Biochemist: The surface in question is a mostly helical face of the C-terminal domain of a bacterial NifU-family protein, a family involved in iron-sulfur cluster assembly. It mixes small hydrophobic residues with acidic ones, and the binder, an antibody Fv, covers it with both chains.
Target sequence: MTQAWDDLPPTREAVESWLDQIRPALVADGGNVELNVVDRDGTVRIALEGACTDCPTRLATLRPGIEEPLREALAGIPAVIAVDS
Starting design: VH: EVQLVESGPALVKPTQTLTLTCSFSGFSLSDSGENVSWIRQPPGKALEWLALIYRRGGKDYITYSSSLKTRLTISKDTSKSQVVLTMTNMDPVDTATYYCARAIPLSPYVLSGLDLWGRGTLVTVSS VL: QPVLTQPPSASGTPGQRVTISCSGSSSIIGINLVSWYQQVPGTAPKLLIYGNSRRPSGVPDRFSGSKSATSASLAISGLQSEDEADYYCAAWYHSLNPYVVFGGGTKLTVL

Structural biologist: Numbering simply runs along each chain. Everything we discuss, structures and outcomes alike, is computed by a prediction model, and real binding may differ. In the modelled start, VH R56 forms a salt bridge with the target's D29, while Y109 sits among I22, A25, L26, D29 and G65 and hydrogen-bonds to D29. VL reaches the target's S17, W18 and Q21 through its first and third CDRs, and E72 through its second.

Biochemist: Trial 1 is L106S in VH. What does the leucine do in CDR-H3 of the parent?

Structural biologist: L106 rests against the target's P69 and E72. With serine there, predicted affinity decreases. S106 makes no lasting contact, and neighbouring V110 also leaves P69, though P108 gains G65 and VL H94 gains W18. Serine is probably too small and polar to replace leucine's hydrophobic contact. The parent stays.

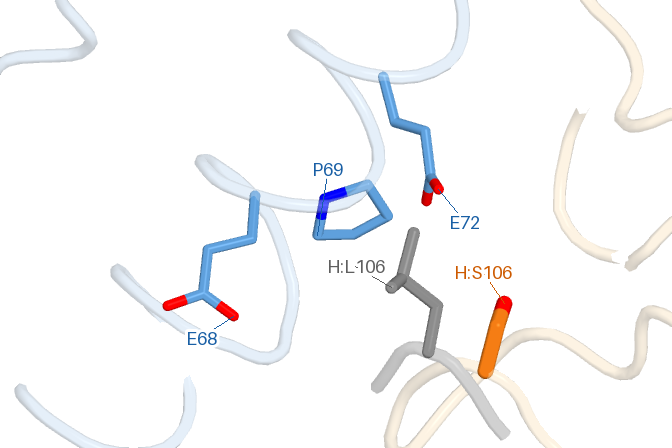
Close-up of VH L106S near the target's E68, P69 and E72, with the old side chain gray, the new one orange and the target's residues blue. Only one of the repeated predictions is pictured each time, with dashes for its possible hydrogen bonds; the text follows the consensus of the predictions, so the two can differ.

Biochemist: Trial 2 pairs L106I in VH with I31Y in VL. Where does I31 sit?

Structural biologist: It is in CDR-L1, against the target's S17, W18 and L74; L106 still covers P69 and E72. The pair is expected to reduce affinity greatly. The model no longer places the binder reliably, so there are no new contacts to interpret. Either mutation, or both, could be responsible. The parent is unchanged.

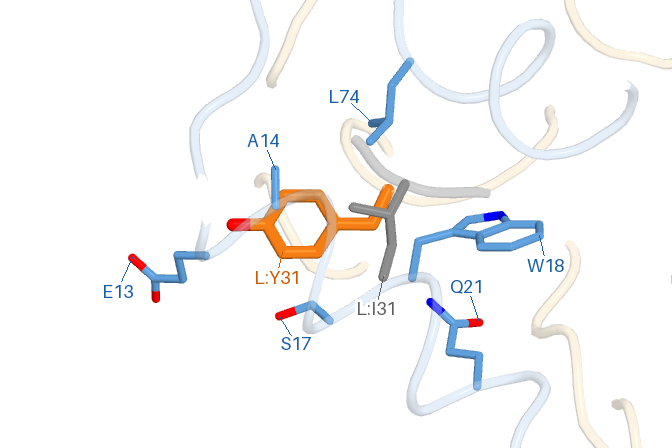
Close-up of VL I31Y near the target's E13, A14, S17, W18, Q21 and L74.

Biochemist: Trial 3 is G51I in VL, in CDR-L2. Does the glycine do anything?

Structural biologist: Very little: it only grazes the target's E72. With isoleucine, predicted affinity increases. I51 now lies firmly against E72, presumably because it has a side chain to offer where glycine has none, and its greasy surface can cover the carbon part of the glutamate. This design becomes the parent.

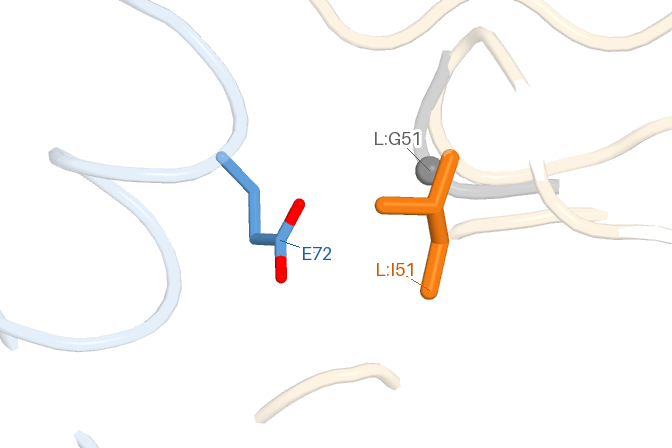
Close-up of VL G51I near the target's E72.

Biochemist: Trial 4 makes two VL mutations on that new parent, L33F in CDR-L1 and L96M in CDR-L3.

Structural biologist: In the parent, L33 touches the target's E72 and A73, and L96 touches A25. Together the mutations are expected to reduce affinity. Yet F33 keeps E72 and A73 and adds P69, while M96 moves to P24 and A28, and VH Y109 gains D29. On the other side of the ledger, VL I31 loses A14 and VL A69 loses W5. These contacts don't clearly explain the drop, and the two mutations can't be separated. The parent stays.

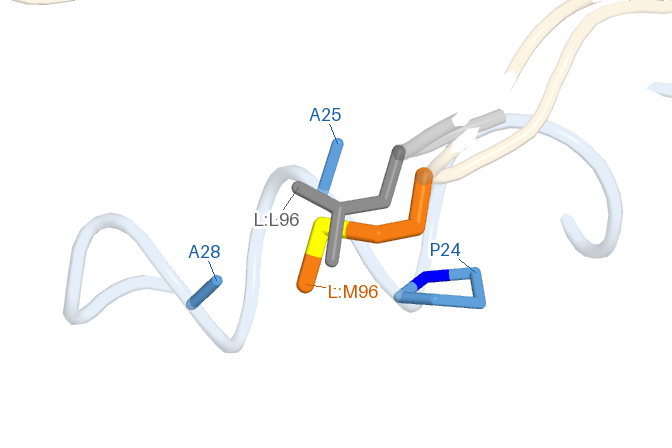
Close-up of VL L96M near the target's P24, A25 and A28.

Biochemist: Trial 5 is P108T in VH. What does that proline touch?

Structural biologist: It sits in CDR-H3 against the target's P64. The modelled interaction gets much weaker with threonine, and the binder has no dependable placement. One likely reason is that proline's ring stiffens the loop, and threonine has no such ring. We keep the parent.

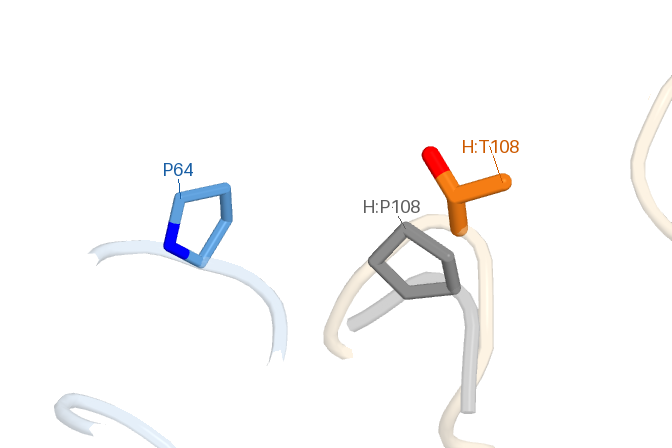
Close-up of VH P108T near the target's P64, with the variant laid onto the earlier design's pose.

Biochemist: Trial 6 changes two VL residues, L33T and R54K.

Structural biologist: L33 contacts the target's E72 and A73, and R54 forms a salt bridge with E72. A large fall in affinity is predicted for the pair. K54 keeps the salt bridge, but T33 holds no stable contact, and I31 loses A14. The missing hydrophobic contact from L33 is the more visible loss, though the trial doesn't isolate it. The parent carries on.

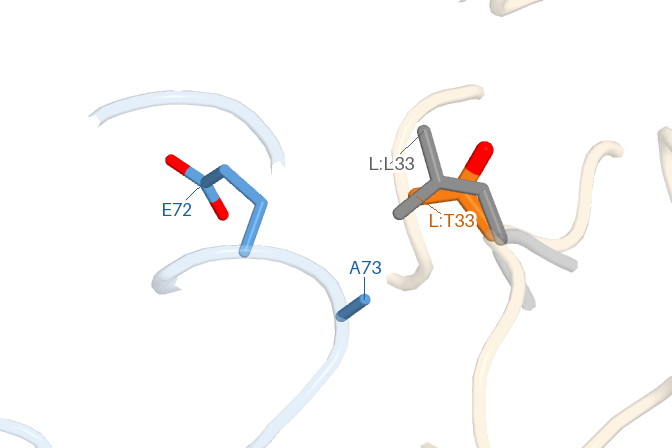
Close-up of VL L33T near the target's E72 and A73.

Biochemist: Trial 7 returns to the VH proline with P108G, so the contact at stake is again the target's P64.

Structural biologist: Glycine is expected to reduce affinity severely, and once more the model can't settle on a binding arrangement. Glycine is more flexible than proline and has no side chain, so a loss of loop stiffness would fit both this result and the threonine one. The parent remains.

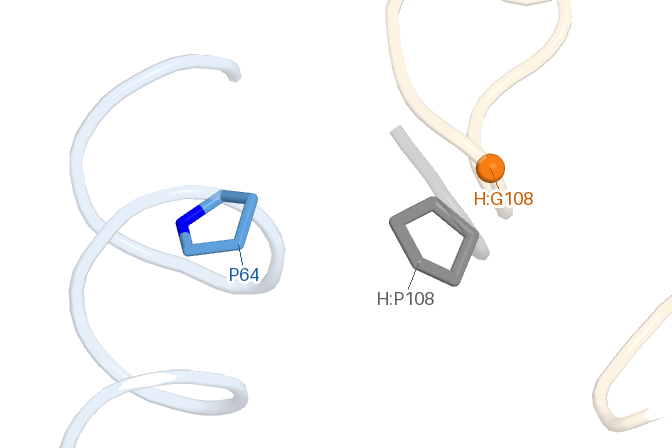
Close-up of VH P108G near the target's P64, with the variant laid onto the earlier design's pose.

Biochemist: Trial 8 is next door, S107L in VH. What is the serine's role?

Structural biologist: Its side chain hydrogen-bonds to the backbone of the target's P64, and it also touches P69. With leucine, predicted affinity drops sharply, and no trustworthy arrangement emerges. Leucine's side chain can't hydrogen-bond, and it is bulkier, so it probably suits this spot poorly. The parent holds.

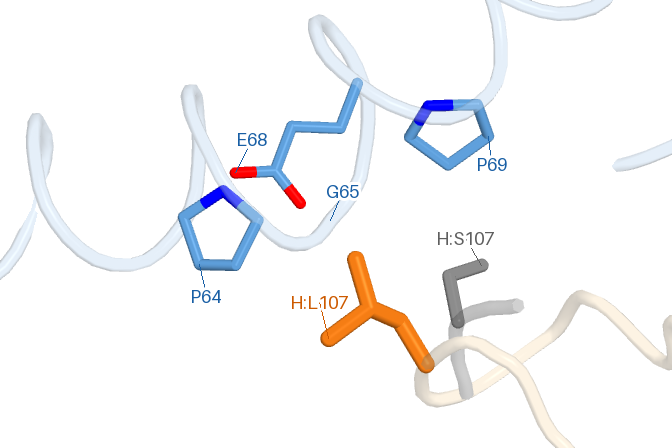
Close-up of VH S107L near the target's P64, G65, E68 and P69.

Biochemist: Trial 9 is Y109L in VH, at the residue you described at the outset.

Structural biologist: In the parent, Y109 lies against the target's I22, A25, L26 and G65, with a hydrogen bond to D29. Leucine makes the modelled interaction far weaker, and the binder's position becomes uncertain. Leucine is hydrophobic but has neither the aromatic ring nor the hydroxyl, so it can't reproduce tyrosine's double role. The parent stands.

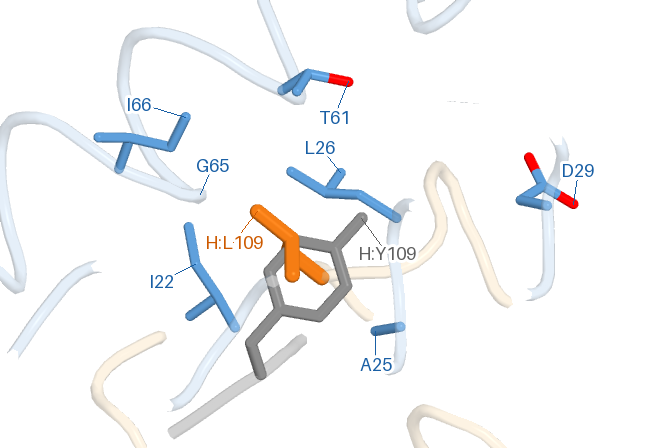
Close-up of VH Y109L near the target's I22, A25, L26, D29, T61, G65 and I66.

Biochemist: Trial 10 is a VL pair, I31L in CDR-L1 and H94N in CDR-L3.

Structural biologist: I31 covers the target's A14, S17, W18 and L74, while H94 hydrogen-bonds to Q21 through its backbone. The pair is expected to enhance affinity. L31 now touches S17 and Q21, and its backbone hydrogen-bonds to W18. N94 hydrogen-bonds to Q21 and also touches I22, a plausible match of two polar amide side chains. Elsewhere, R54 gains a salt bridge with E68, although N32 loses its hydrogen bond to Q21. Credit can't be divided between the mutations, but both enter the new parent.

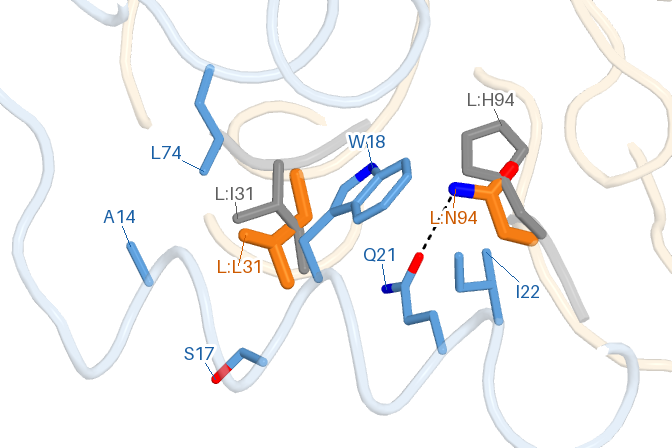
Close-up of VL I31L and H94N near the target's A14, S17, W18, Q21, I22 and L74.

Biochemist: Trial 11 is K59R in VH, in CDR-H2.

Structural biologist: K59 has no stable contact with the target. Predicted affinity is essentially unchanged by arginine, which merely brushes A28. Both side chains are positively charged and neither engages much, so a neutral result is unsurprising. The parent isn't replaced.

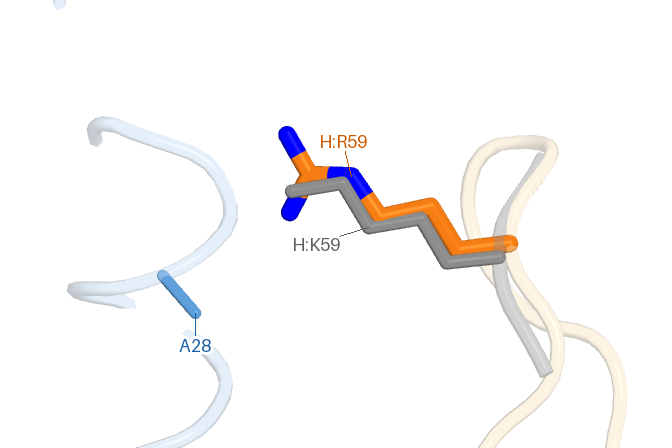
Close-up of VH K59R near the target's A28.

Biochemist: Trial 12 is G30L in VL, in CDR-L1.

Structural biologist: G30 lightly skims the target's W5, A73 and L74. Leucine is expected to cut affinity heavily. The binder settles in a different arrangement, with L30 against L59. Perhaps the added bulk doesn't fit where glycine passes so close to the target. The parent is retained.

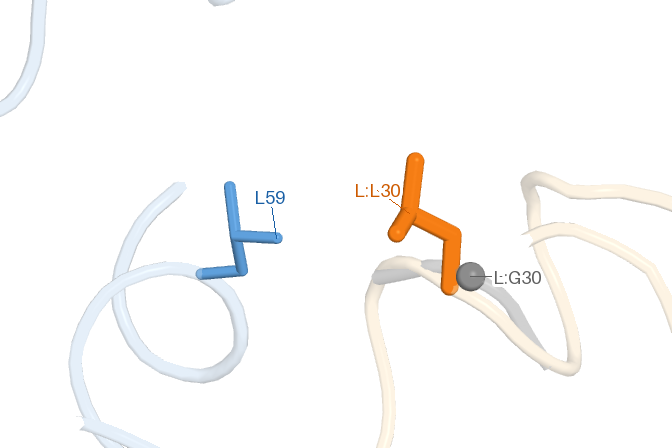
Close-up of VL G30L near the target's L59, with the old binder laid onto the new pose.

Biochemist: Trial 13 combines L106V in VH with S27I in VL.

Structural biologist: L106 now reaches the target's E68 as well as P69 and E72, while S27, in CDR-L1, only grazes Q21. The modelled interaction weakens dramatically, and the binder isn't placed with any certainty. Valine is shorter than leucine and may reach less well, but S27I could equally be to blame. The parent is kept.

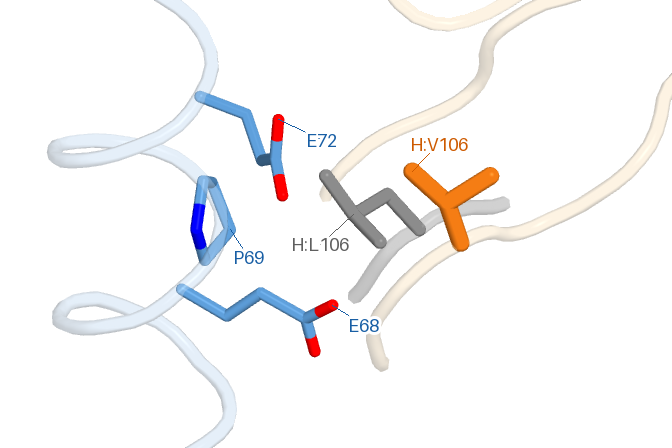
Close-up of VH L106V near the target's E68, P69 and E72, with the variant laid onto the earlier design's pose.

Biochemist: Trial 14 is Y93Q in VL, in CDR-L3.

Structural biologist: Y93 makes only a glancing contact with the target's Q21 in this parent. Predicted affinity rises with glutamine. Q93 touches Q21 just as lightly, so the contacts offer no explanation. This becomes the parent.

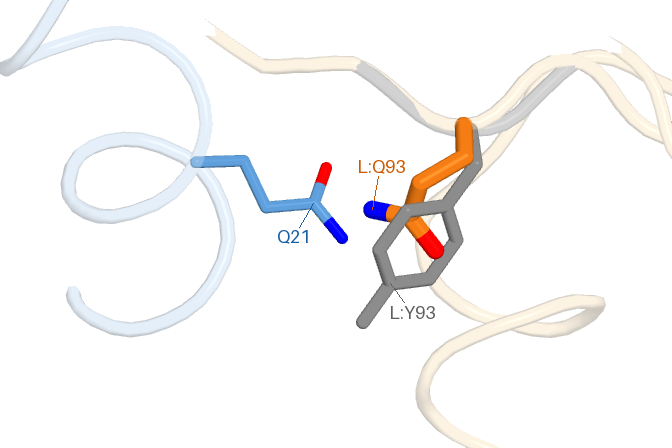
Close-up of VL Y93Q near the target's Q21.

Biochemist: Trial 15 is L31I in VL, which restores the starting residue at that position. What would it disturb?

Structural biologist: L31 touches the target's S17 and Q21, and its backbone hydrogen-bonds to W18. Isoleucine is expected to reduce affinity. I31 touches S17, W18, Q21 and L74, but the backbone hydrogen bond is gone, and that loss may outweigh the broader side-chain contact. The parent stays as it is.

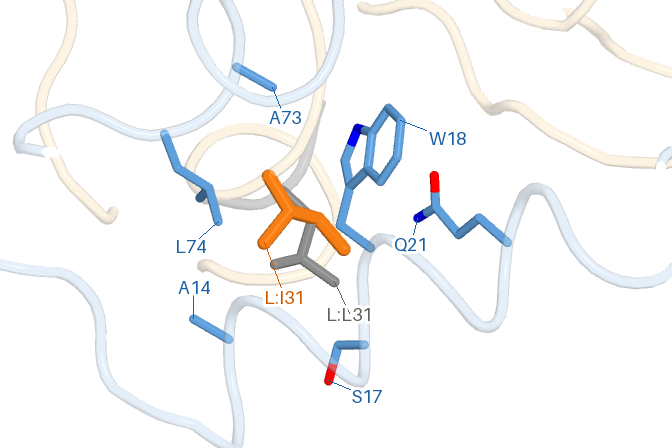
Close-up of VL L31I near the target's A14, S17, W18, Q21, A73 and L74.

Biochemist: So which design is the overall best?

Structural biologist: The one from trial 14, carrying I31L, G51I, Y93Q and H94N, all in VL. Its predicted affinity is much higher than the start's, though the model is only moderately confident in the interface.
Final design: VH: EVQLVESGPALVKPTQTLTLTCSFSGFSLSDSGENVSWIRQPPGKALEWLALIYRRGGKDYITYSSSLKTRLTISKDTSKSQVVLTMTNMDPVDTATYYCARAIPLSPYVLSGLDLWGRGTLVTVSS VL: QPVLTQPPSASGTPGQRVTISCSGSSSIIGLNLVSWYQQVPGTAPKLLIYINSRRPSGVPDRFSGSKSATSASLAISGLQSEDEADYYCAAWQNSLNPYVVFGGGTKLTVL

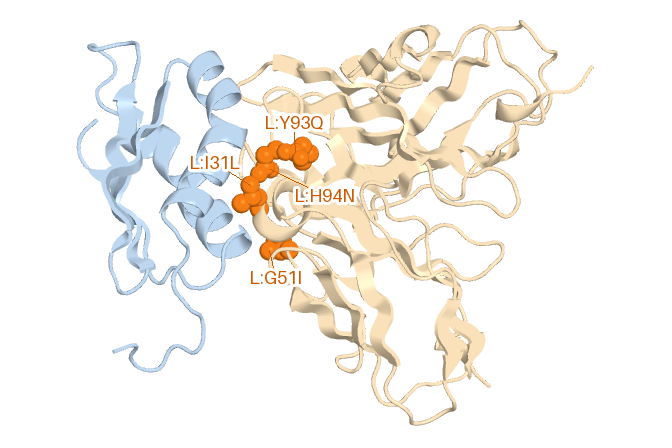
The whole final complex, with the target pale blue, the binder pale orange and the side chains that differ from the start shown as orange spheres.

Biochemist: What does this target want from a binder?

Structural biologist: The predictions favor a CDR-H3 that is left largely alone. Y109 should stay aromatic with its hydroxyl, serving both the hydrophobic patch around A25 and the acidic D29. S107 should stay small and able to hydrogen-bond to the target's backbone near P64 and G65, and P108 should stay proline, since neither threonine nor glycine is tolerated. At 106, leucine suits the area around P69 and E72. Serine alone is worse there, while isoleucine and valine fail only in company, so the case against them is weaker.

Biochemist: And in VL?

Structural biologist: A hydrophobic side chain at 51 helps cover E72, while bulk at G30 is best avoided. Leucine is favored over isoleucine at 31, at least with N94 present. Asparagine at 94 looks suitable beside Q21, but it was never tested apart from L31. Glutamine beats tyrosine at 93 for reasons the contacts don't show. L33 seems worth keeping, though both of its replacements came with partners. Finally, the acidic residues suit positive charge: R56 pairs with D29, and R54 with E68 and E72. R56 was never varied, and lysine at 54 was tried only alongside L33T, so how much either arginine matters remains open.